A threonine in a short loop between a helix and a strand was the landmark of this site on the target, ribonuclease VapC from Actinomycetes. The binder was an antibody Fv. Nothing here was measured: the structures were predicted, and each substitution's effect was inferred from how a model rated the interface.

Target sequence: MMTSPMLLDINVLVALSWDQHVHHGVAHERFAQLTEWSTCPVTEAGLVRVLMTESAVGRVVTGAEALGQLAALRTVTGWGFLHDDASLADSVIDLRVLMGRRQVTDLHLVNLAARNGRKLATFDAGLRESLVPADRAWVEVWSA

Starting Fv: VH: EVTLKESGPALVKPTQTLTLTCTFSGFSLSEGGAAVGWIRQPPGKALEWLANIWSSDNKRYNPSLKNRLTISKDTSKNQVVLTMTNMDPVDTATYYCARLSFRKLDVWGQGTMVTVSS VL: DIQMTQSPSSLSASVGDRVTITCLASEDVIFLLAWYQQKPGKAPKLLIYAISKLQSGVPSRFSGSGSGTDYTLTISSLQPEDFATYYCQQSWRTPLTFGGGTKVEIK

A model of the two together, with the target as the first chain:
Amino acid sequence: MMTSPMLLDINVLVALSWDQHVHHGVAHERFAQLTEWSTCPVTEAGLVRVLMTESAVGRVVTGAEALGQLAALRTVTGWGFLHDDASLADSVIDLRVLMGRRQVTDLHLVNLAARNGRKLATFDAGLRESLVPADRAWVEVWSA
Amino acid sequence: EVTLKESGPALVKPTQTLTLTCTFSGFSLSEGGAAVGWIRQPPGKALEWLANIWSSDNKRYNPSLKNRLTISKDTSKNQVVLTMTNMDPVDTATYYCARLSFRKLDVWGQGTMVTVSS
Amino acid sequence: DIQMTQSPSSLSASVGDRVTITCLASEDVIFLLAWYQQKPGKAPKLLIYAISKLQSGVPSRFSGSGSGTDYTLTISSLQPEDFATYYCQQSWRTPLTFGGGTKVEIK
């Protein structure tokens, strides 16, 4: 009956927030199954940045609009905030898989989720596959 | 089987603090994915949500009752406690606790009537 | 806050009638719309969640529909035990909010 609490990756937060996103419907369907979910400073800043990126969302979004969306998101039922105090230097996941600079934020988020007893929810199947088998339980890949 | 039961005083004087306890069984707040909420209903009136507490100890309160509510849990006793300060006769209501699971209030306690009068 | 407006506030109907109750949300509630039944002196009971999904043990004469901001609870053939007050409720945003209720009286 219980689902694990989720830290939502930036790509999930964008999908929930932008109604023309290709994964908007899937994100909300999966999100409806959660009782608890979280953001952290990295995912909140990432959401604001992506919303303000015209090539990503197909229109100009002002800083006020993007911050308004973040504020509204934090009123959604089950939201909690994870303080960003998990260091990659003190990791509960196996960081020997870190081969390239583009993995750094993803591995940080997985470590933060794991240290808080949560899974990272993401659309990035490649992220989960890049982890050692023992660590893959900390990542839930939403379809597509 | 999931059950919840409210306990607390039936009568409270204006300005006093109300403390209500929800004792539940059949689920736990020590694991993720569950929450307990408090809802009240004045006699003959609609339901009003008061507060939730999740397994992670995250808390949310109805902003219309700003600074009057405190919610906490004791996971070892399967209890959730609601405290409401500065009670007024308009706070007279039946108070319910309920489980929030999959974003629905799927199991409710029987409720406890709290009357606020001199 | 998301305001939930229910109509009608009360209605009278005969056994066997089709009964329809409406709920209007002030903004899209993103599928997180539930219906509860409450009999006098009893706690509310969940009937329908996610707009149209029946809670276990709820008779099939109850159904839910709607999208966006407009939602409907239907009782296809009213039974004597359906005399109760019905509430809609959204779980999309805190504060969780309920409609004002619809009291169904059997003629």

HC and LC mark the antibody's heavy and light chains, each numbered sequentially rather than by an antibody scheme. Every trial was built on and compared with the best design so far, called the reference.

Trial 1, HC W54→R in CDR-H2, was predicted to be damaging. It exchanged a broad aromatic ring for a flexible, charged side chain, but neither the starting Fv nor the variant was placed reliably on the target, so no contact could explain the result.

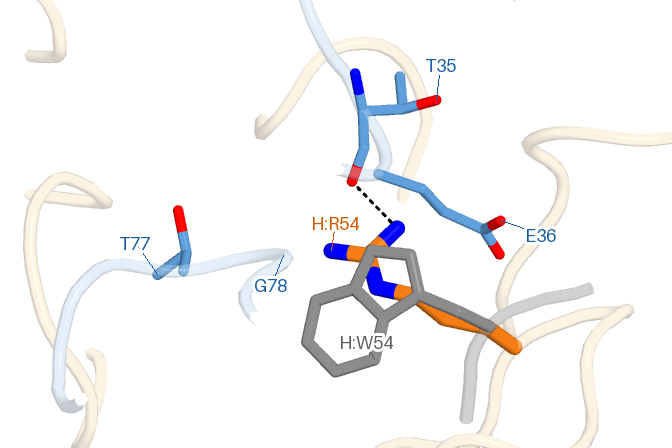
HC W54→R near target T35, E36, T77 and G78, with the old side chain gray, the new one orange and target residues blue. In every panel, a dashed line is a polar contact in that particular model; the text counts only contacts that most of the models share.

In trial 2, LC W92→I/R93→W scored below the reference. The pair moved a tryptophan one place along CDR-L3 and removed a positive charge. The binding mode remained uncertain, and the substitutions could not be judged separately.

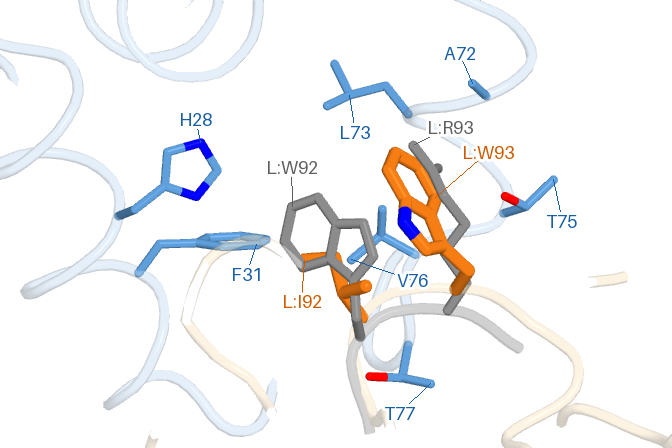
LC W92→I/R93→W with target H28, F31, A72 and T75 to T77.

Trial 3, HC G32→V in CDR-H1, was expected to hurt. A branched valine restricts the backbone much more than glycine does, though without a dependable complex the cause stayed open.

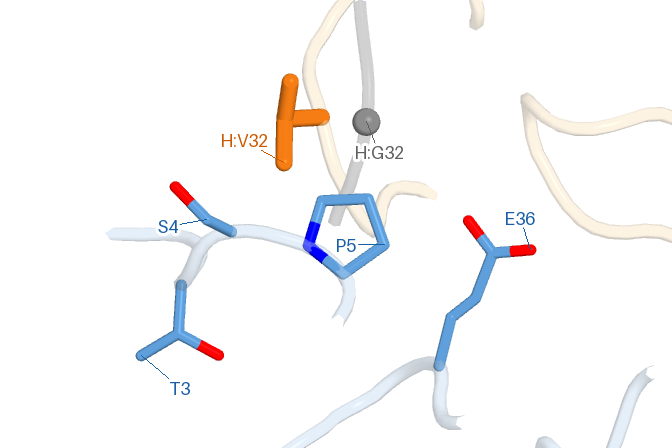
HC G32→V beside target T3, S4, P5 and E36.

The calculation disfavored trial 4, HC G33→Y. A large ring replaced the neighboring glycine, and the antibody still had no settled orientation from which to read contacts.

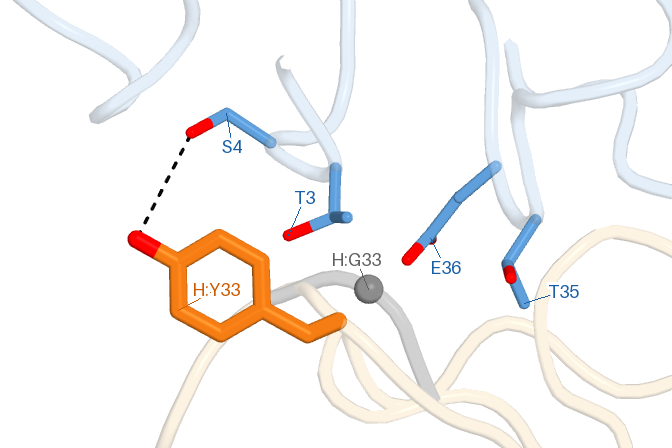
HC G33→Y with target T3, S4, T35 and E36.

Trial 5, HC S28→G/LC L32→Y, was predicted to be highly advantageous and became the reference. The complex now had a well-defined arrangement. In CDR-L1, LC Y32 lay against target helix residues H28, F31 and A32 and hydrogen-bonded to the side chain and backbone of H28. In CDR-H1, HC G28 only grazed target M2. Tyrosine's ring and hydroxyl made it the likelier contributor on this partly polar patch, but the trial did not isolate it.

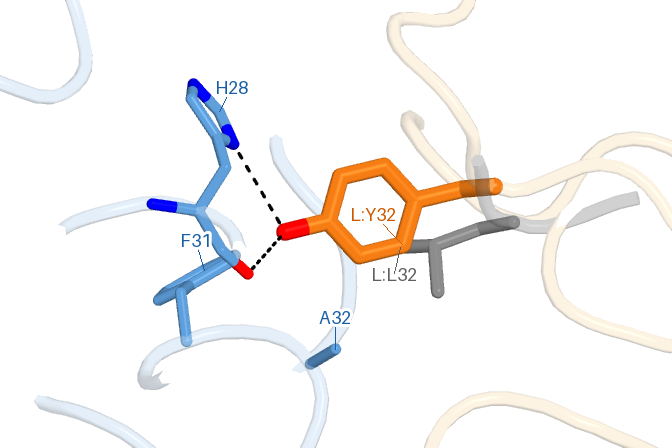
LC L32→Y beside target H28, F31 and A32.

Trial 6, HC R60→I in CDR-H2, scored far below the reference. The arginine had rested against target W79 and hydrogen-bonded to its backbone, whereas isoleucine made no lasting contact, presumably lacking both the reach and a donor group. The backbone hydrogen bond from HC S56 to target E36 also disappeared.

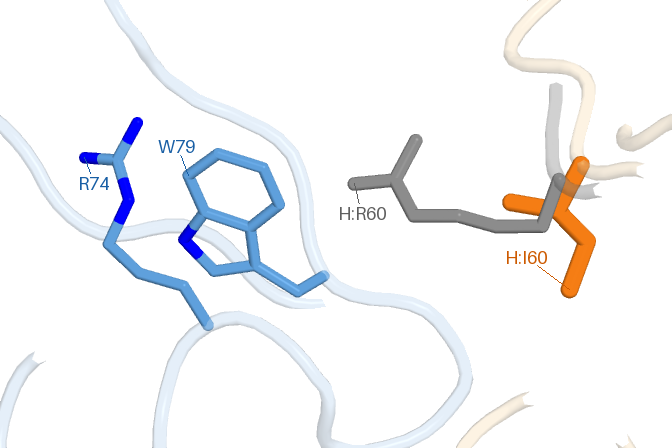
HC R60→I near target R74 and W79.

HC S56→N, in trial 7, was computed to be strongly unfavorable. Serine had hydrogen-bonded to target E36 through its backbone and hydroxyl. Asparagine kept the backbone bond, but its side chain merely leaned on the glutamate. A new backbone bond from HC G33 to target E36 did not compensate, suggesting that the short hydroxyl fitted this carboxylate better.

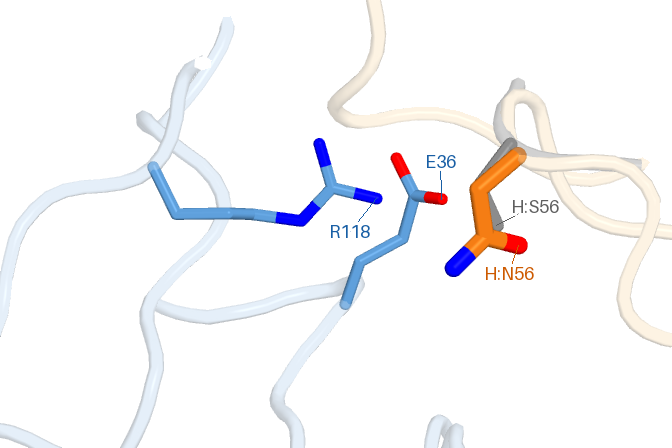
HC S56→N with target E36 and R118.

Trial 8, HC G32→P, was expected to hurt. Glycine had only brushed target M2, T3 and P5, while proline packed against S4 and P5, and HC L100 gained contact with target T35. However, the backbone hydrogen bonds from HC G33 to target T35 and from HC S56 to target E36 were lost. Together with the valine result, this suggested that the loop needed glycine's freedom.

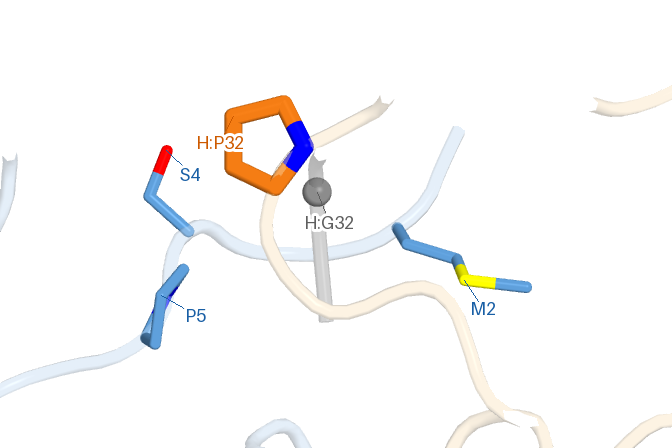
HC G32→P beside target M2, S4 and P5.

In trial 9, LC W92→L was disfavored by the calculation. Tryptophan had bridged target H28 and F31 on the helix and V76 on the loop. Leucine preserved the main-chain hydrogen bonds to target T77 but packed only against V76, and LC T94 lost its contact with T77. The smaller side chain apparently could not span the gap.

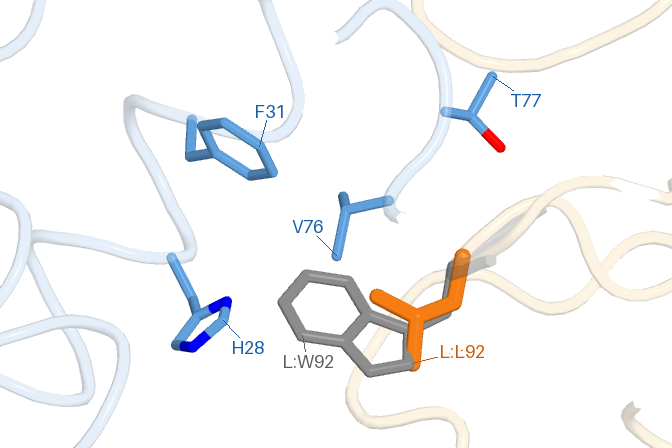
LC W92→L among target H28, F31, V76 and T77.

Trial 10, LC Y32→R, was predicted to be severely damaging. Arginine retained contact with target A32 but gave up tyrosine's hydrogen bonds to H28 and its packing against H28 and F31. Contacts also vanished between HC R103 and target A32, LC F31 and target H28, and LC T94 and target T77. Length and donor groups seemed a poor replacement for a rigid ring.

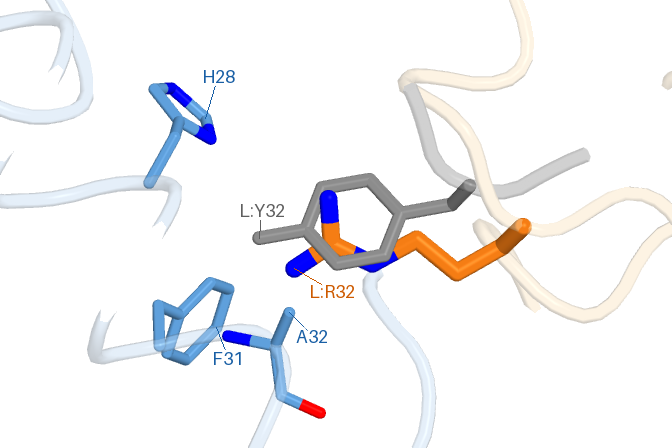
LC Y32→R with target H28, F31 and A32.

Trial 11, HC F102→R in CDR-H3, was expected to help and was carried forward. Phenylalanine had touched target M1 and Q33. Arginine lay against M2 and Q33, kept the backbone bond to target T35 and added a hydrogen bond to Q33. Giving that glutamine a polar partner plausibly accounted for the gain.

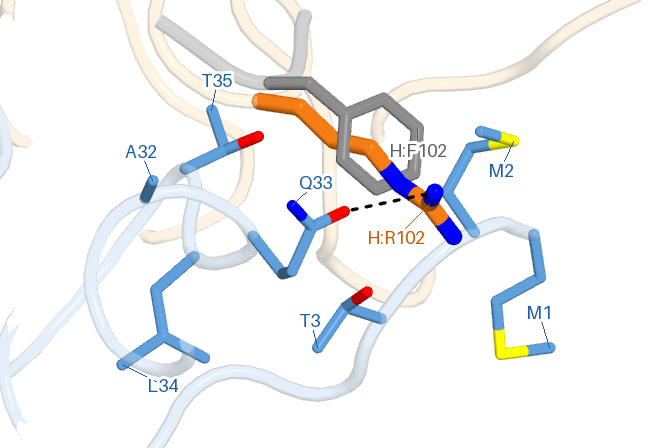
HC F102→R near target M1, M2, Q33 and T35.

In trial 12, HC R103→N/LC T94→F scored far below the reference. From CDR-H3, HC R103 had packed against target F31, A32 and T77 and hydrogen-bonded to the backbones of L34 and T77. Asparagine scarcely reached A32. LC F94 kept threonine's main-chain bond with target T75 and its packing against T77. Elsewhere, HC S56 lost its backbone bond to target E36, LC Y32 its bond to the target H28 backbone, and LC F31 its contact with target A32. The contacts pointed toward the missing arginine, although neither substitution was tested alone.

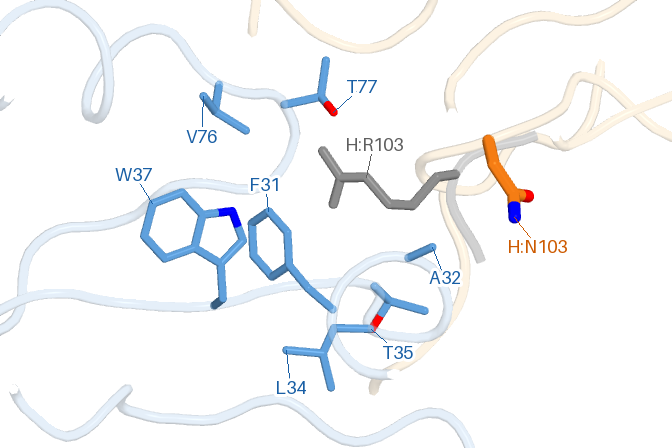
HC R103→N among target F31, A32, L34 and T77.

The calculation favored trial 13, LC F31→I in CDR-L1, which became the reference. Phenylalanine had contacted target H28 and A32, whereas isoleucine touched only H28, and LC R93 lost a backbone bond to target T77. These contacts did not explain the improvement.

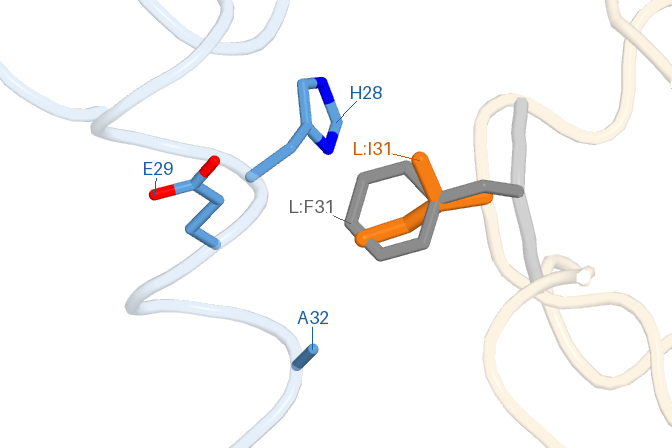
LC F31→I beside target H28, E29 and A32.

Trial 14, HC W54→N/LC R93→V, was computed to be unfavorable. Tryptophan had covered target T35, E36, T77 and G78 and hydrogen-bonded to the T35 backbone, while asparagine touched only E36. Valine kept arginine's packing against target T75 and V76 but lost its contact with A72 and its hydrogen bonds to T75 and the A72 backbone. HC S55 gained bonds to target E36, and HC S56 gained one to target R118 while losing its backbone bond to E36. Either shortened side chain could have caused the decline.

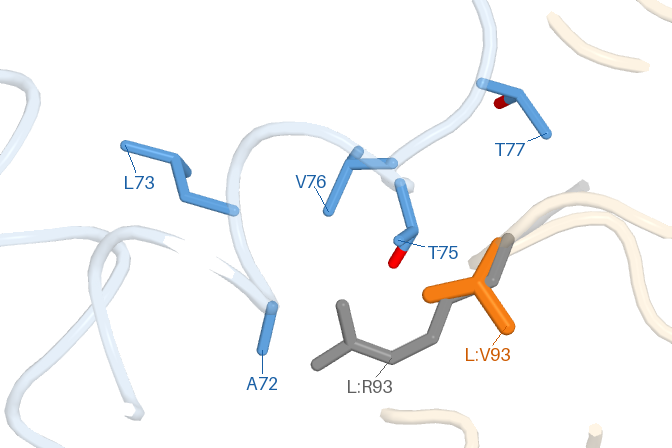
LC R93→V with target A72, T75, V76 and T77.

LC Y32→T, in trial 15, was expected to hurt badly. Like arginine before it, threonine held only target A32. HC R103 and LC T94 stopped packing against target T77, although HC R102 picked up target T3 and LC I31 target A32. A hydroxyl seemed insufficient without the ring that carried it to target H28.

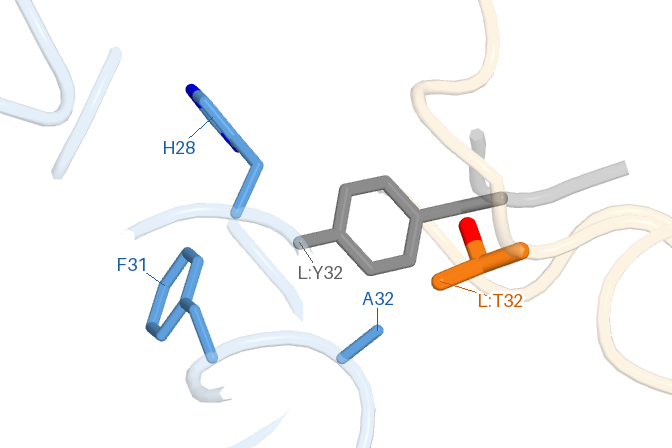
LC Y32→T near target H28, F31 and A32.

Trial 16, HC S55→R in CDR-H2, was predicted to be tolerated, scoring about level with the reference, which was kept. Serine had made only glancing contact with target E36. Arginine reached target P5, and HC N58 gained a hydrogen bond to target E36, with no clear net benefit.

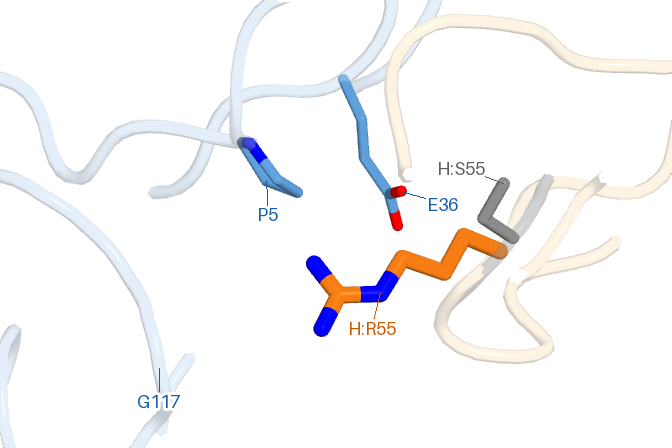
HC S55→R with target P5, E36 and G117.

The best design overall carried HC S28→G/F102→R and LC F31→I/L32→Y. It scored far above the start and had a confidently predicted interface.

Final Fv: VH: EVTLKESGPALVKPTQTLTLTCTFSGFGLSEGGAAVGWIRQPPGKALEWLANIWSSDNKRYNPSLKNRLTISKDTSKNQVVLTMTNMDPVDTATYYCARLSRRKLDVWGQGTMVTVSS VL: DIQMTQSPSSLSASVGDRVTITCLASEDVIIYLAWYQQKPGKAPKLLIYAISKLQSGVPSRFSGSGSGTDYTLTISSLQPEDFATYYCQQSWRTPLTFGGGTKVEIK

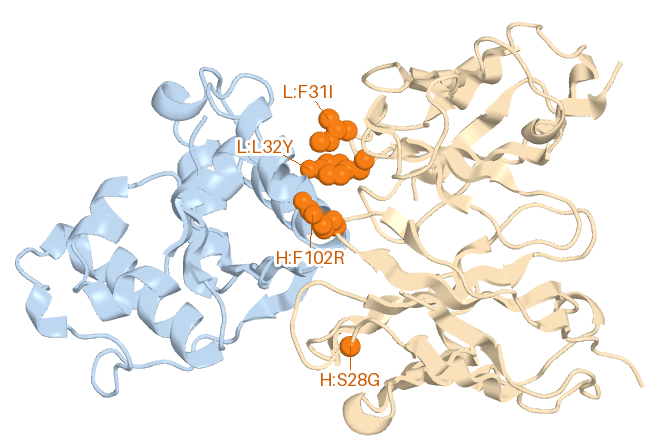
The final complex, with the target pale blue, the binder pale orange and side chains that differ from the start as orange spheres.

Taken together, the predictions favored large aromatics against target H28 and F31: tyrosine at LC 32, which also hydrogen-bonded to the histidine, and tryptophan at LC 92, which reached across to target V76. Beside them, isoleucine was preferred to phenylalanine at LC 31. The polar positions favored donors of suitable length, with arginine at HC 60 for the target W79 backbone, arginine at HC 102 for target Q33 and serine at HC 56 for target E36. HC W54, HC R103 and LC R93 combined packing with bonds to the target backbone, though the evidence for those arginines came only from paired substitutions. The CDR-L3 main chain held target T75 and T77.

The calculations argued against replacing the HC 32 and 33 glycines with bulky or rigid residues, shortening the interface arginines, or giving up the rings at LC 32, LC 92 and HC 54. Extra contacts alone did not guarantee better predicted binding, particularly when existing hydrogen bonds were lost along the way.